# Side-chain replacements in a minibinder for mannose-1-phosphate guanylyltransferase

The target is mannose-1-phosphate guanylyltransferase from the Terrabacteria group.

Target sequence: MQTAQTNLVQPSPGQTSAPEAAPFVPVILAGGSGERFWPLSRRHRPKQFLTLDDSGRSLLQATSDRLVELCGDLEGLMVVTGNDYRSQVLEQLPDMPLENLLVEPAARDTAPAVLYAALRIGRTQPDAVMGVFPADHRITDTQTFSRVVRQAIALASSSGRLVTIGITPTFPATGYGYIQRGESMGDGEEFTAYAVTRFTEKPDSETAQGFLADGGYAWNSGMFIWKVSAILDAFREHQPEMYGQLSNAMNADAQGLTHRALRETFPTLPKISIDYAILEKSDAVSVIPAEFGWDDLGDWNALERLLKGEGENVAVGRHVGLDTGGAILYTTNGDDLIATIGLDDVVVVRANEVTLVVRKDRTQDIKRVVQQLKEHPDLERFA

Starting binder sequence: MEERMKEAIRQFARNNPLGLDGESQDIDGFTVTFNAEHDAFYVKDHASGRRYAFDYEDIPELR

This is the structural model for those sequences.
Amino acid sequence: MQTAQTNLVQPSPGQTSAPEAAPFVPVILAGGSGERFWPLSRRHRPKQFLTLDDSGRSLLQATSDRLVELCGDLEGLMVVTGNDYRSQVLEQLPDMPLENLLVEPAARDTAPAVLYAALRIGRTQPDAVMGVFPADHRITDTQTFSRVVRQAIALASSSGRLVTIGITPTFPATGYGYIQRGESMGDGEEFTAYAVTRFTEKPDSETAQGFLADGGYAWNSGMFIWKVSAILDAFREHQPEMYGQLSNAMNADAQGLTHRALRETFPTLPKISIDYAILEKSDAVSVIPAEFGWDDLGDWNALERLLKGEGENVAVGRHVGLDTGGAILYTTNGDDLIATIGLDDVVVVRANEVTLVVRKDRTQDIKRVVQQLKEHPDLERFA
Amino acid sequence: MEERMKEAIRQFARNNPLGLDGESQDIDGFTVTFNAEHDAFYVKDHASGRRYAFDYEDIPELR
């Protein structure tokens, strides 16, 4: 033996070497259809495809940019979206291979979307770690984000657990899910991982204040990291009918028996979140709480957080104001001007043929106006 | 422009009578691809670099 210390047992030349480091496959969920930035967002152009700042990058593109640092290039990244959004994804991600676009024939919330992605990845990369990321969130500290995700990848790979990324709460939000942390899973890592005790969706204000005072809670970011094998095992255990239906349809299409099985099966699947379908049922879930400037961009008021400056008003495009304060002013056409006199705490948006004027404390009611437009034949095109 | 792309799809289908899946072909300034999983054609315009999607069922001459 030439080297007794480290080479006493060498793999034979014909033996399969140890697998290369497990590939990381990030998956962007881009199927949302929210109306929260109407009239900038539209039924056929939802929030993830919008550029809300002066970067020139949409939320989808910014999400892709962050994840390419983790997986190397657009060839390593996948996107799940709806039929109506295929062209927009391909337009905004022009170098993403077509085979990396997964098309949901119907909106069924996140569990069927995740299963679809996991089955696709598992076909050719059964040892991969997959990540699941919303297309429409903002993250300002991309370096910390990358380190958190890398630690989550390592934990998922070594432990086989389903890993979530939590956000350290800074206020008693009632619009977010909360994750109750259990026991710490070790020391010495940059970020502490915890077992998950439970999930709580959208608590009332008193409950949310209690969660902050307790300090044992994190916001649910909707970001998940796990081995493909681990999530597929979880679906077989907790959602066996969905697993069987989707797996069979994808296999039939892949074998050339038909090219319609996925399109016919997917609309029959239950509409259920990955959180409810899997994470709330599993006892193998971990959370890594972190801070990296996360914002879910829930409505027009988020634009102040996104574009914060020294002025009393936030404006995209041309604005002239007299006795105007606390306003959000947005135009899409560089030739347009918004002028305001004697207004406080309003949102004014001029997007193409539509002008929205709303009080900042009423932005949640925009969806009601959009619904009225959908119900009026002459106005439906504005939705 | 859209009718030019649909005509490129029809030519693509004529050129591939044994099967469309995984095939890709340059036709008249476009690259046409069929994706069987999506049941759709994808057309890349060489001039703009943009990609467009057409559902198989929306090209009635093929069905």

All structures and binding effects described here are computed rather than measured, and they may be mistaken.

## Arg51→Ala and Ala53→Gly

In the binder variant carrying Arg51→Ala and Ala53→Gly, predicted recognition of the target is far poorer than in the starting design. That design remains the reference, meaning the best design so far, on which the next candidate is built.

Both positions lie on the binder's fourth strand. In the reference, Arg51 rests against target Leu90 and Pro94 and hydrogen-bonds to the backbone of Leu93, Pro94 and Met96. Binder Ala53 touches target Arg86, and its backbone forms a hydrogen bond with Ser87. The candidate cannot be placed reliably on the target, so its contacts are unknown. Alanine lacks arginine's reach and side-chain hydrogen-bond donors, while glycine tends to destabilize strands, so either replacement could contribute to the loss.

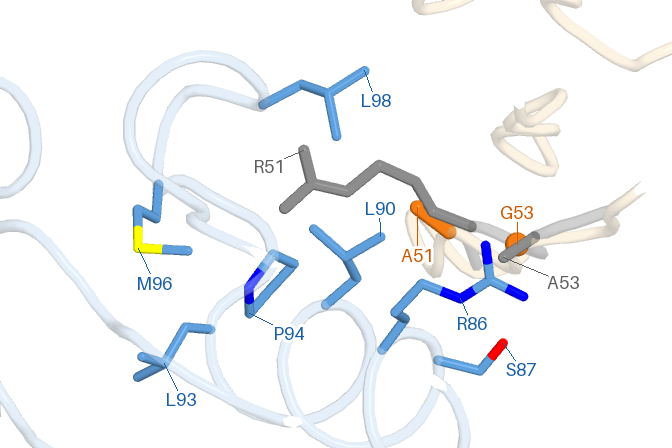
Arg51→Ala and Ala53→Gly, with old side chains in gray, new ones in orange, and target residues, including Arg86, Ser87, Leu90 and Pro94, in blue. Here and below, any dashes link polar atoms that lie close in one sampled model; the text follows the consensus of the predictions, so the two can differ.

## His38→Gln and Tyr56→Arg

By the model's reckoning, the candidate with His38→Gln and Tyr56→Arg is a stronger binder than the reference. Both loop replacements are carried forward.

Binder His38 lies against target Leu101 and Val103 and hydrogen-bonds to the Leu101 backbone, whereas glutamine keeps only the Val103 contact. Position 56 has no consistent contact with the target as either tyrosine or arginine. Meanwhile, binder Glu37 gains a backbone hydrogen bond to target Arg263 but also comes near the like charge of Asp253. These mixed changes do not readily explain the gain, and neither replacement can be credited alone.

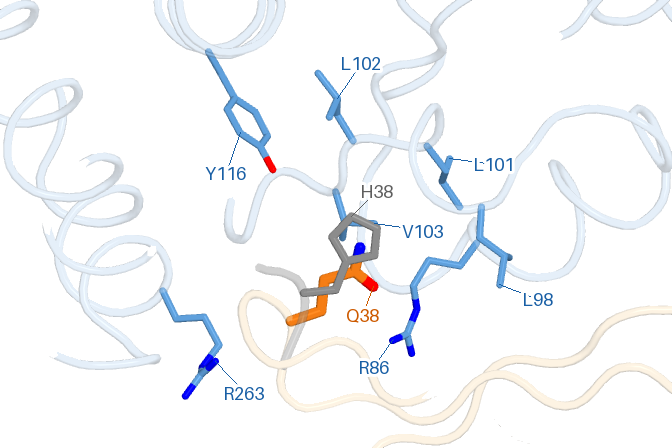
His38→Gln, shown with target residues including Leu101, Val103, Tyr116 and Arg263.

## Ala53→Pro

Ala53→Pro on the binder sends predicted binding up relative to the reference, and the proline is kept.

At this fourth-strand position, alanine touches target Arg86, while proline fits against both Arg86 and Ser87. Proline has no amide hydrogen to donate, and the backbone hydrogen bond to Ser87 disappears. Its ring may compensate by covering more surface and restricting the backbone. Elsewhere, binder Gln38 picks up a hydrogen bond to the target's Leu101 backbone, and binder Glu37 loses both its close approach to Asp253 and its backbone bond to Arg263, so the benefit need not be entirely local.

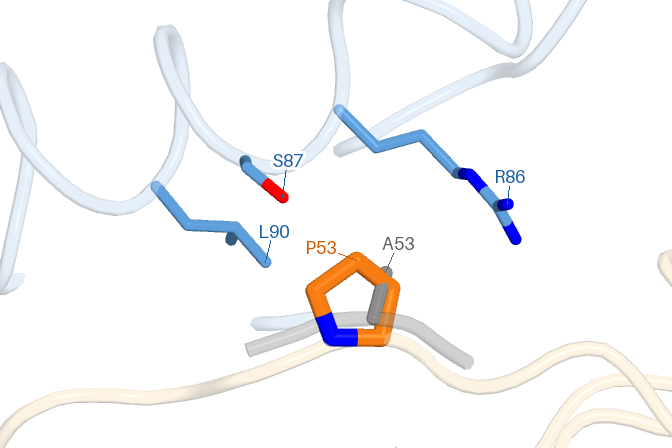
Ala53→Pro beside target Arg86, Ser87 and Leu90.

## Thr33→Leu

The computed effect of Thr33→Leu on binding is detrimental, so the reference keeps its threonine.

Thr33, on the binder's second strand, sits against target Leu98. Leucine in its place makes no lasting contact with the target. The short, beta-branched threonine probably suits both the strand and the available space better. A more hydrophobic side chain does not necessarily reach a hydrophobic neighbor.

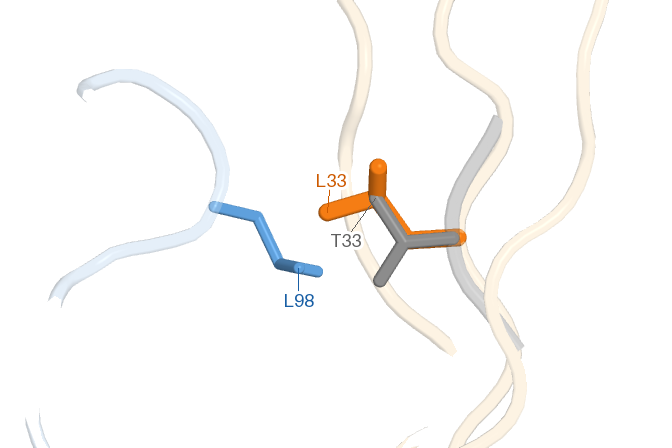
Thr33→Leu, shown with target Leu98.

## Asp55→Leu

With Asp55→Leu introduced, the binder's predicted affinity for the target falls, and the reference is unchanged.

Asp55, on the fourth strand, forms a salt bridge with target Arg86. Leucine branches in a similar way but carries no charge, and it only grazes the arginine. Binder Gln38 gains a hydrogen bond to Arg86, which apparently does not make up for the missing charge pair.

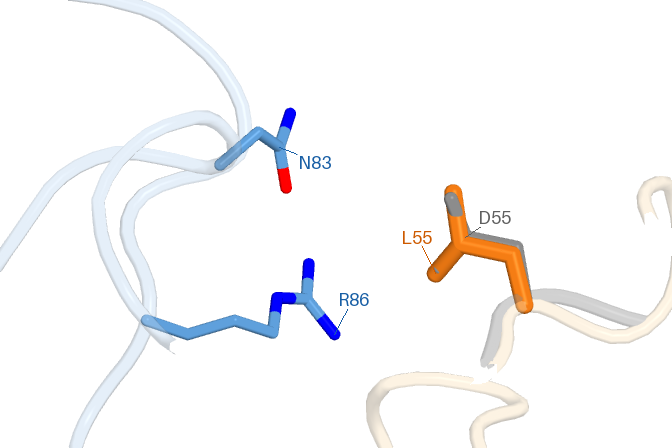
Asp55→Leu near target Asn83 and Arg86.

## Ala36→Thr and Glu37→Leu

In the candidate with Ala36→Thr and Glu37→Leu, modelled recognition of the target is poorer than in the reference. Neither loop replacement is kept.

Binder Ala36 rests on target His259, while threonine merely brushes His259 and Asp253. The contacts change more at position 37. Glutamate lies against target Tyr116 and Leu262, hydrogen-bonds to Tyr116 and forms a salt bridge with Arg120. Leucine exchanges all of this for contact with target Met250. Losing a well-matched carboxylate is a plausible cause, although the threonine may share responsibility.

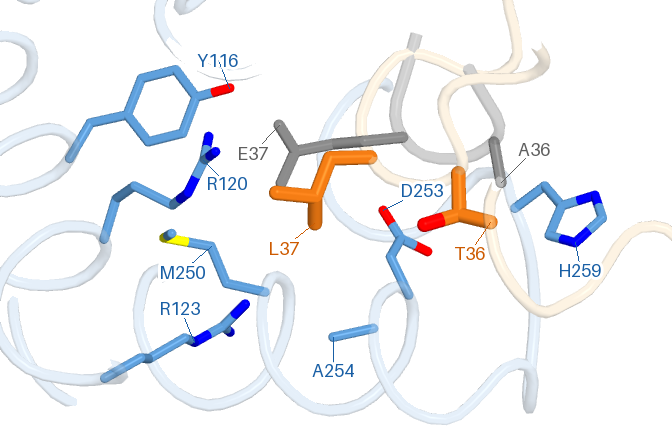
Ala36→Thr and Glu37→Leu, with target residues including Tyr116, Arg120, Met250 and His259.

## Asp55→Trp

The model rates the Asp55→Trp candidate a far weaker binder than the reference, and aspartate stays.

Tryptophan spreads from the fourth strand across target Asn83, Arg86 and Arg263, but the salt bridge to Arg86 is gone. Leucine also gives up that bridge, at a smaller predicted cost, which suggests an added penalty for fitting a bulky ring among these polar side chains. Touching more of the target does not guarantee a better interface.

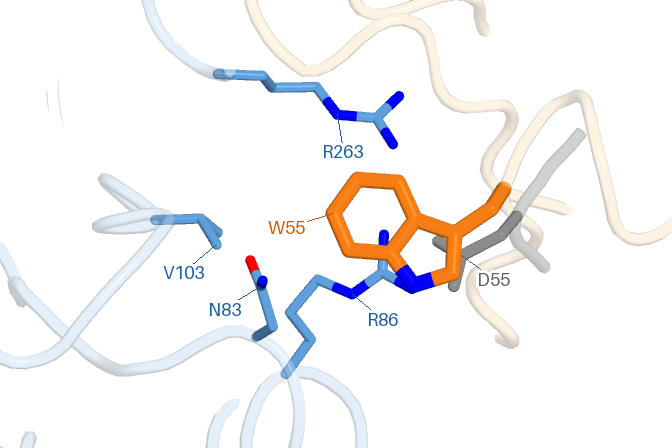
Asp55→Trp among target Asn83, Arg86, Val103 and Arg263.

## Asp39→Trp and Pro53→His

Asp39→Trp and Pro53→His on the binder bring predicted binding far below that of the reference. Both are set aside.

In the reference, Asp39 on the third strand lies against target Arg263 and pairs with its charge, while binder Pro53 meets Arg86 and Ser87. No dependable bound arrangement emerges for the candidate. It removes a negative charge and puts larger rings at two contact sites, so lost attraction and crowding are both possible causes, but their shares cannot be separated.

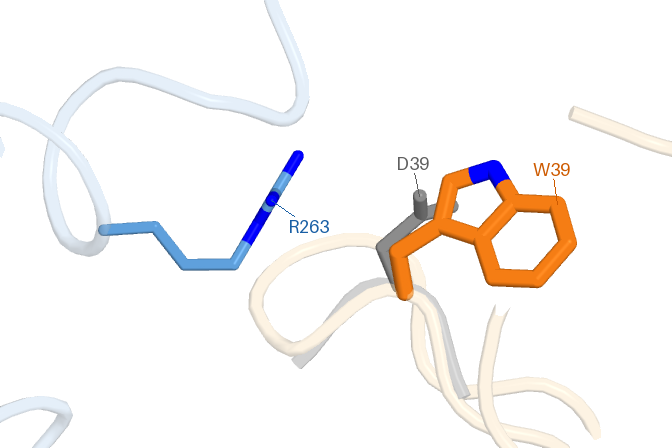
Asp39→Trp near target Arg263, with the candidate laid onto the reference's pose.

## Tyr42→Leu and Asp55→Asn

The joint effect of Tyr42→Leu and Asp55→Asn on binding is predicted to be strongly detrimental, and the reference stands.

Tyr42, on the binder's third strand, covers target Leu90 and Leu98, and binder Asp55 supplies the salt bridge to Arg86. The candidate's position on the target is too uncertain for new contacts to be read. Leucine may span the hydrophobic patch less well than an aromatic ring, and asparagine keeps aspartate's shape without its charge. Because the two change together, the importance of Tyr42 alone is unresolved.

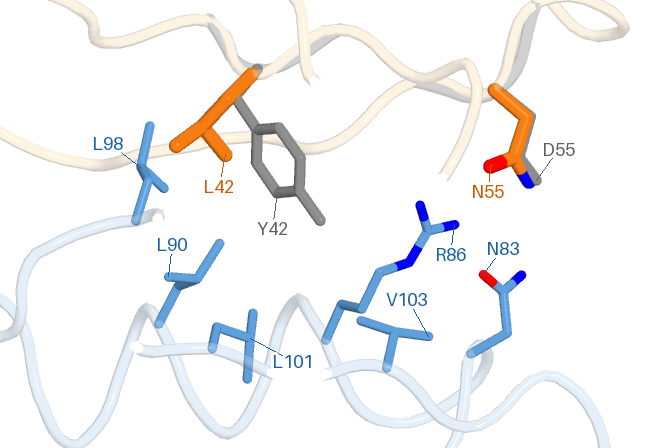
Tyr42→Leu and Asp55→Asn laid onto the reference's pose, with target residues including Arg86, Leu90 and Leu98.

## Asn35→Met

With Asn35→Met introduced, the binder's computed affinity for the target rises. This candidate becomes the reference.

Asn35, on the second strand, has no persistent contact with the target. Methionine reaches target Leu98 and Glu99. Its long, flexible, nonpolar side chain can settle against a leucine and the carbon portion of a glutamate. The gain probably comes from extending the hydrophobic contact around Leu98, using a position that has no target interaction to give up.

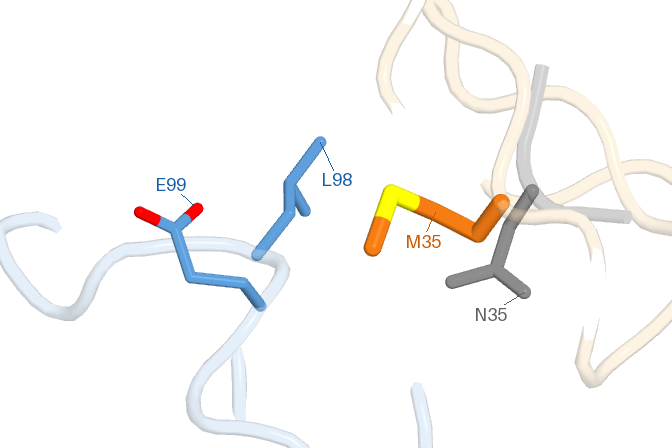
Asn35→Met beside target Leu98 and Glu99.

## Asp39→Gln and Arg51→Tyr

In the candidate with Asp39→Gln and Arg51→Tyr, recognition of the target is expected to be poorer than in the reference. Neither replacement is carried forward.

Glutamine at binder position 39 preserves aspartate's contact with target His259 but loses the salt bridge to Arg263. Tyrosine at position 51 lies against target Leu90 and Leu98, as arginine does, but loses the hydrogen bonds to the backbone of Leu93, Pro94 and Met96. Elsewhere, binder Tyr42 gains contact with target Arg86, binder Arg50 forms a salt bridge with target Glu91, and binder Phe34 parts from His259. Both replacements keep surface contact while shedding polar interactions, which suggests that those interactions matter at one or both sites.

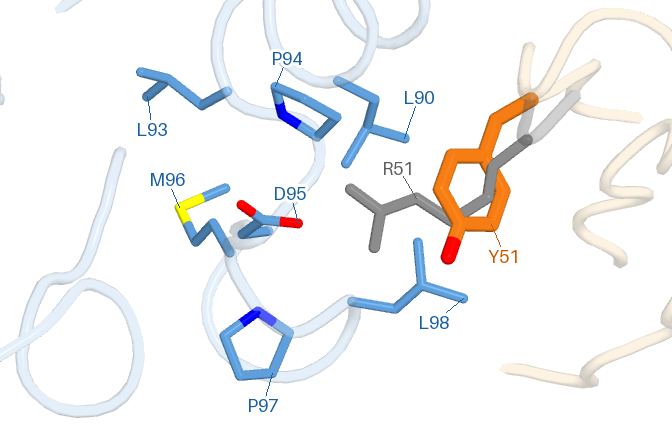
Arg51→Tyr, with target residues including Leu90, Leu93, Pro94, Met96 and Leu98.

## Asp55→Ser

According to the model, the Asp55→Ser candidate binds more weakly than the reference, which retains aspartate.

Serine still reaches target Arg86 from the fourth strand, but through a hydrogen bond in place of the salt bridge. Since serine is small and polar, crowding is an unlikely explanation. Leucine, tryptophan and serine differ widely yet all lower predicted binding, so the simplest inference is that this position needs its negative charge.

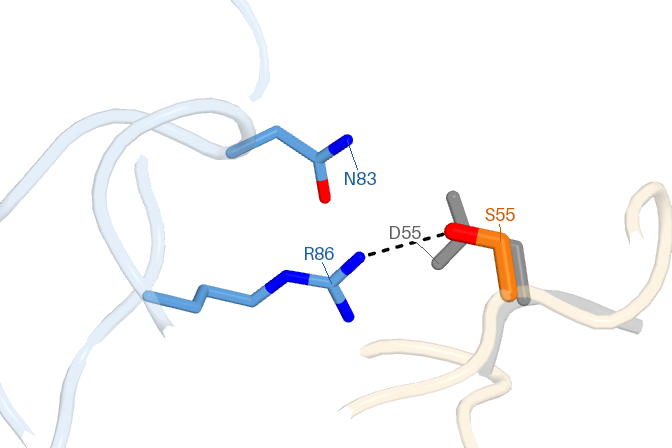
Asp55→Ser near target Asn83 and Arg86.

## Gln38→Asp and Asp39→Asn

With Gln38→Asp and Asp39→Asn on the binder, predicted binding is sharply down against the reference, and the pair is not adopted.

Together these replacements shift a negative charge from the third strand into the adjoining loop. Binder Asp38 touches target Val103, as glutamine does, and finds no charged partner. Binder Asn39 rests against target His259 and Arg263 without the former salt bridge, while binder Tyr42 gains contact with Arg86. Breaking a charge pair and placing a carboxylate beside a nonpolar valine could both be costly. Net charge is unchanged, so the location of the charge appears to matter.

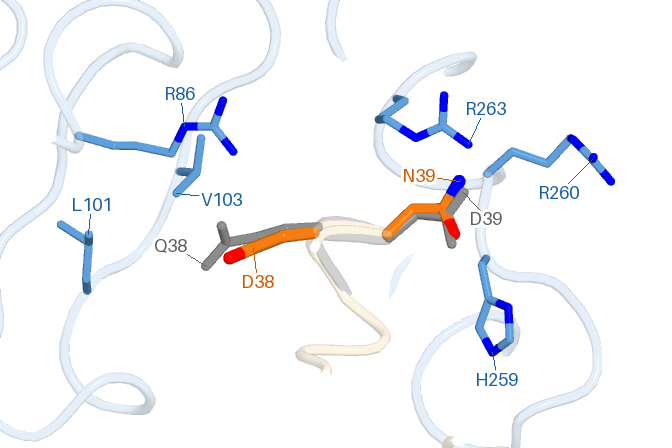
Gln38→Asp and Asp39→Asn, with target residues including Arg86, Val103, His259 and Arg263.

## The resulting design and the target's preferences

The best design overall carries His38→Gln, Tyr56→Arg, Ala53→Pro and Asn35→Met, and it is predicted to bind far better than the starting design, with a confidently modelled interface.

Final binder sequence: MEERMKEAIRQFARNNPLGLDGESQDIDGFTVTFMAEQDAFYVKDHASGRRYPFDREDIPELR

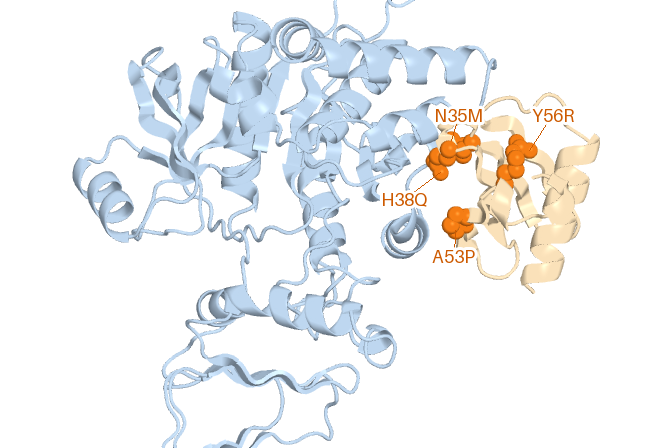
The whole final complex, with the target in pale blue, the binder in pale orange, and side chains that differ from the start as orange spheres.

The predictions favor acidic binder side chains placed opposite the target's arginines. Asp55 pairs with Arg86, Asp39 and Glu57 with Arg263, and Glu37 with Arg120 while also hydrogen-bonding to Tyr116. The evidence is clearest for Asp55, which is varied alone. Glu37 and Asp39 change only alongside other residues, and Glu57 is untested.

They also favor well-fitted nonpolar contact around target Leu90 and Leu98. On the binder this means a compact threonine at 33, a flexible methionine at 35 and probably an aromatic ring at 42. Arginine at 51 covers the same patch while hydrogen-bonding to the neighboring target loop's backbone. Proline at 53 fits against target Arg86, Phe34 meets target His259, and a neutral residue at 38 seems to suit target Val103.

The predictions argue against neutralizing or displacing the paired carboxylates, especially by putting a bulky ring at binder position 55. They also discourage leucine at 33 and, on the evidence of paired replacements, giving up the hydrogen bonds that Arg51 makes to the target's backbone.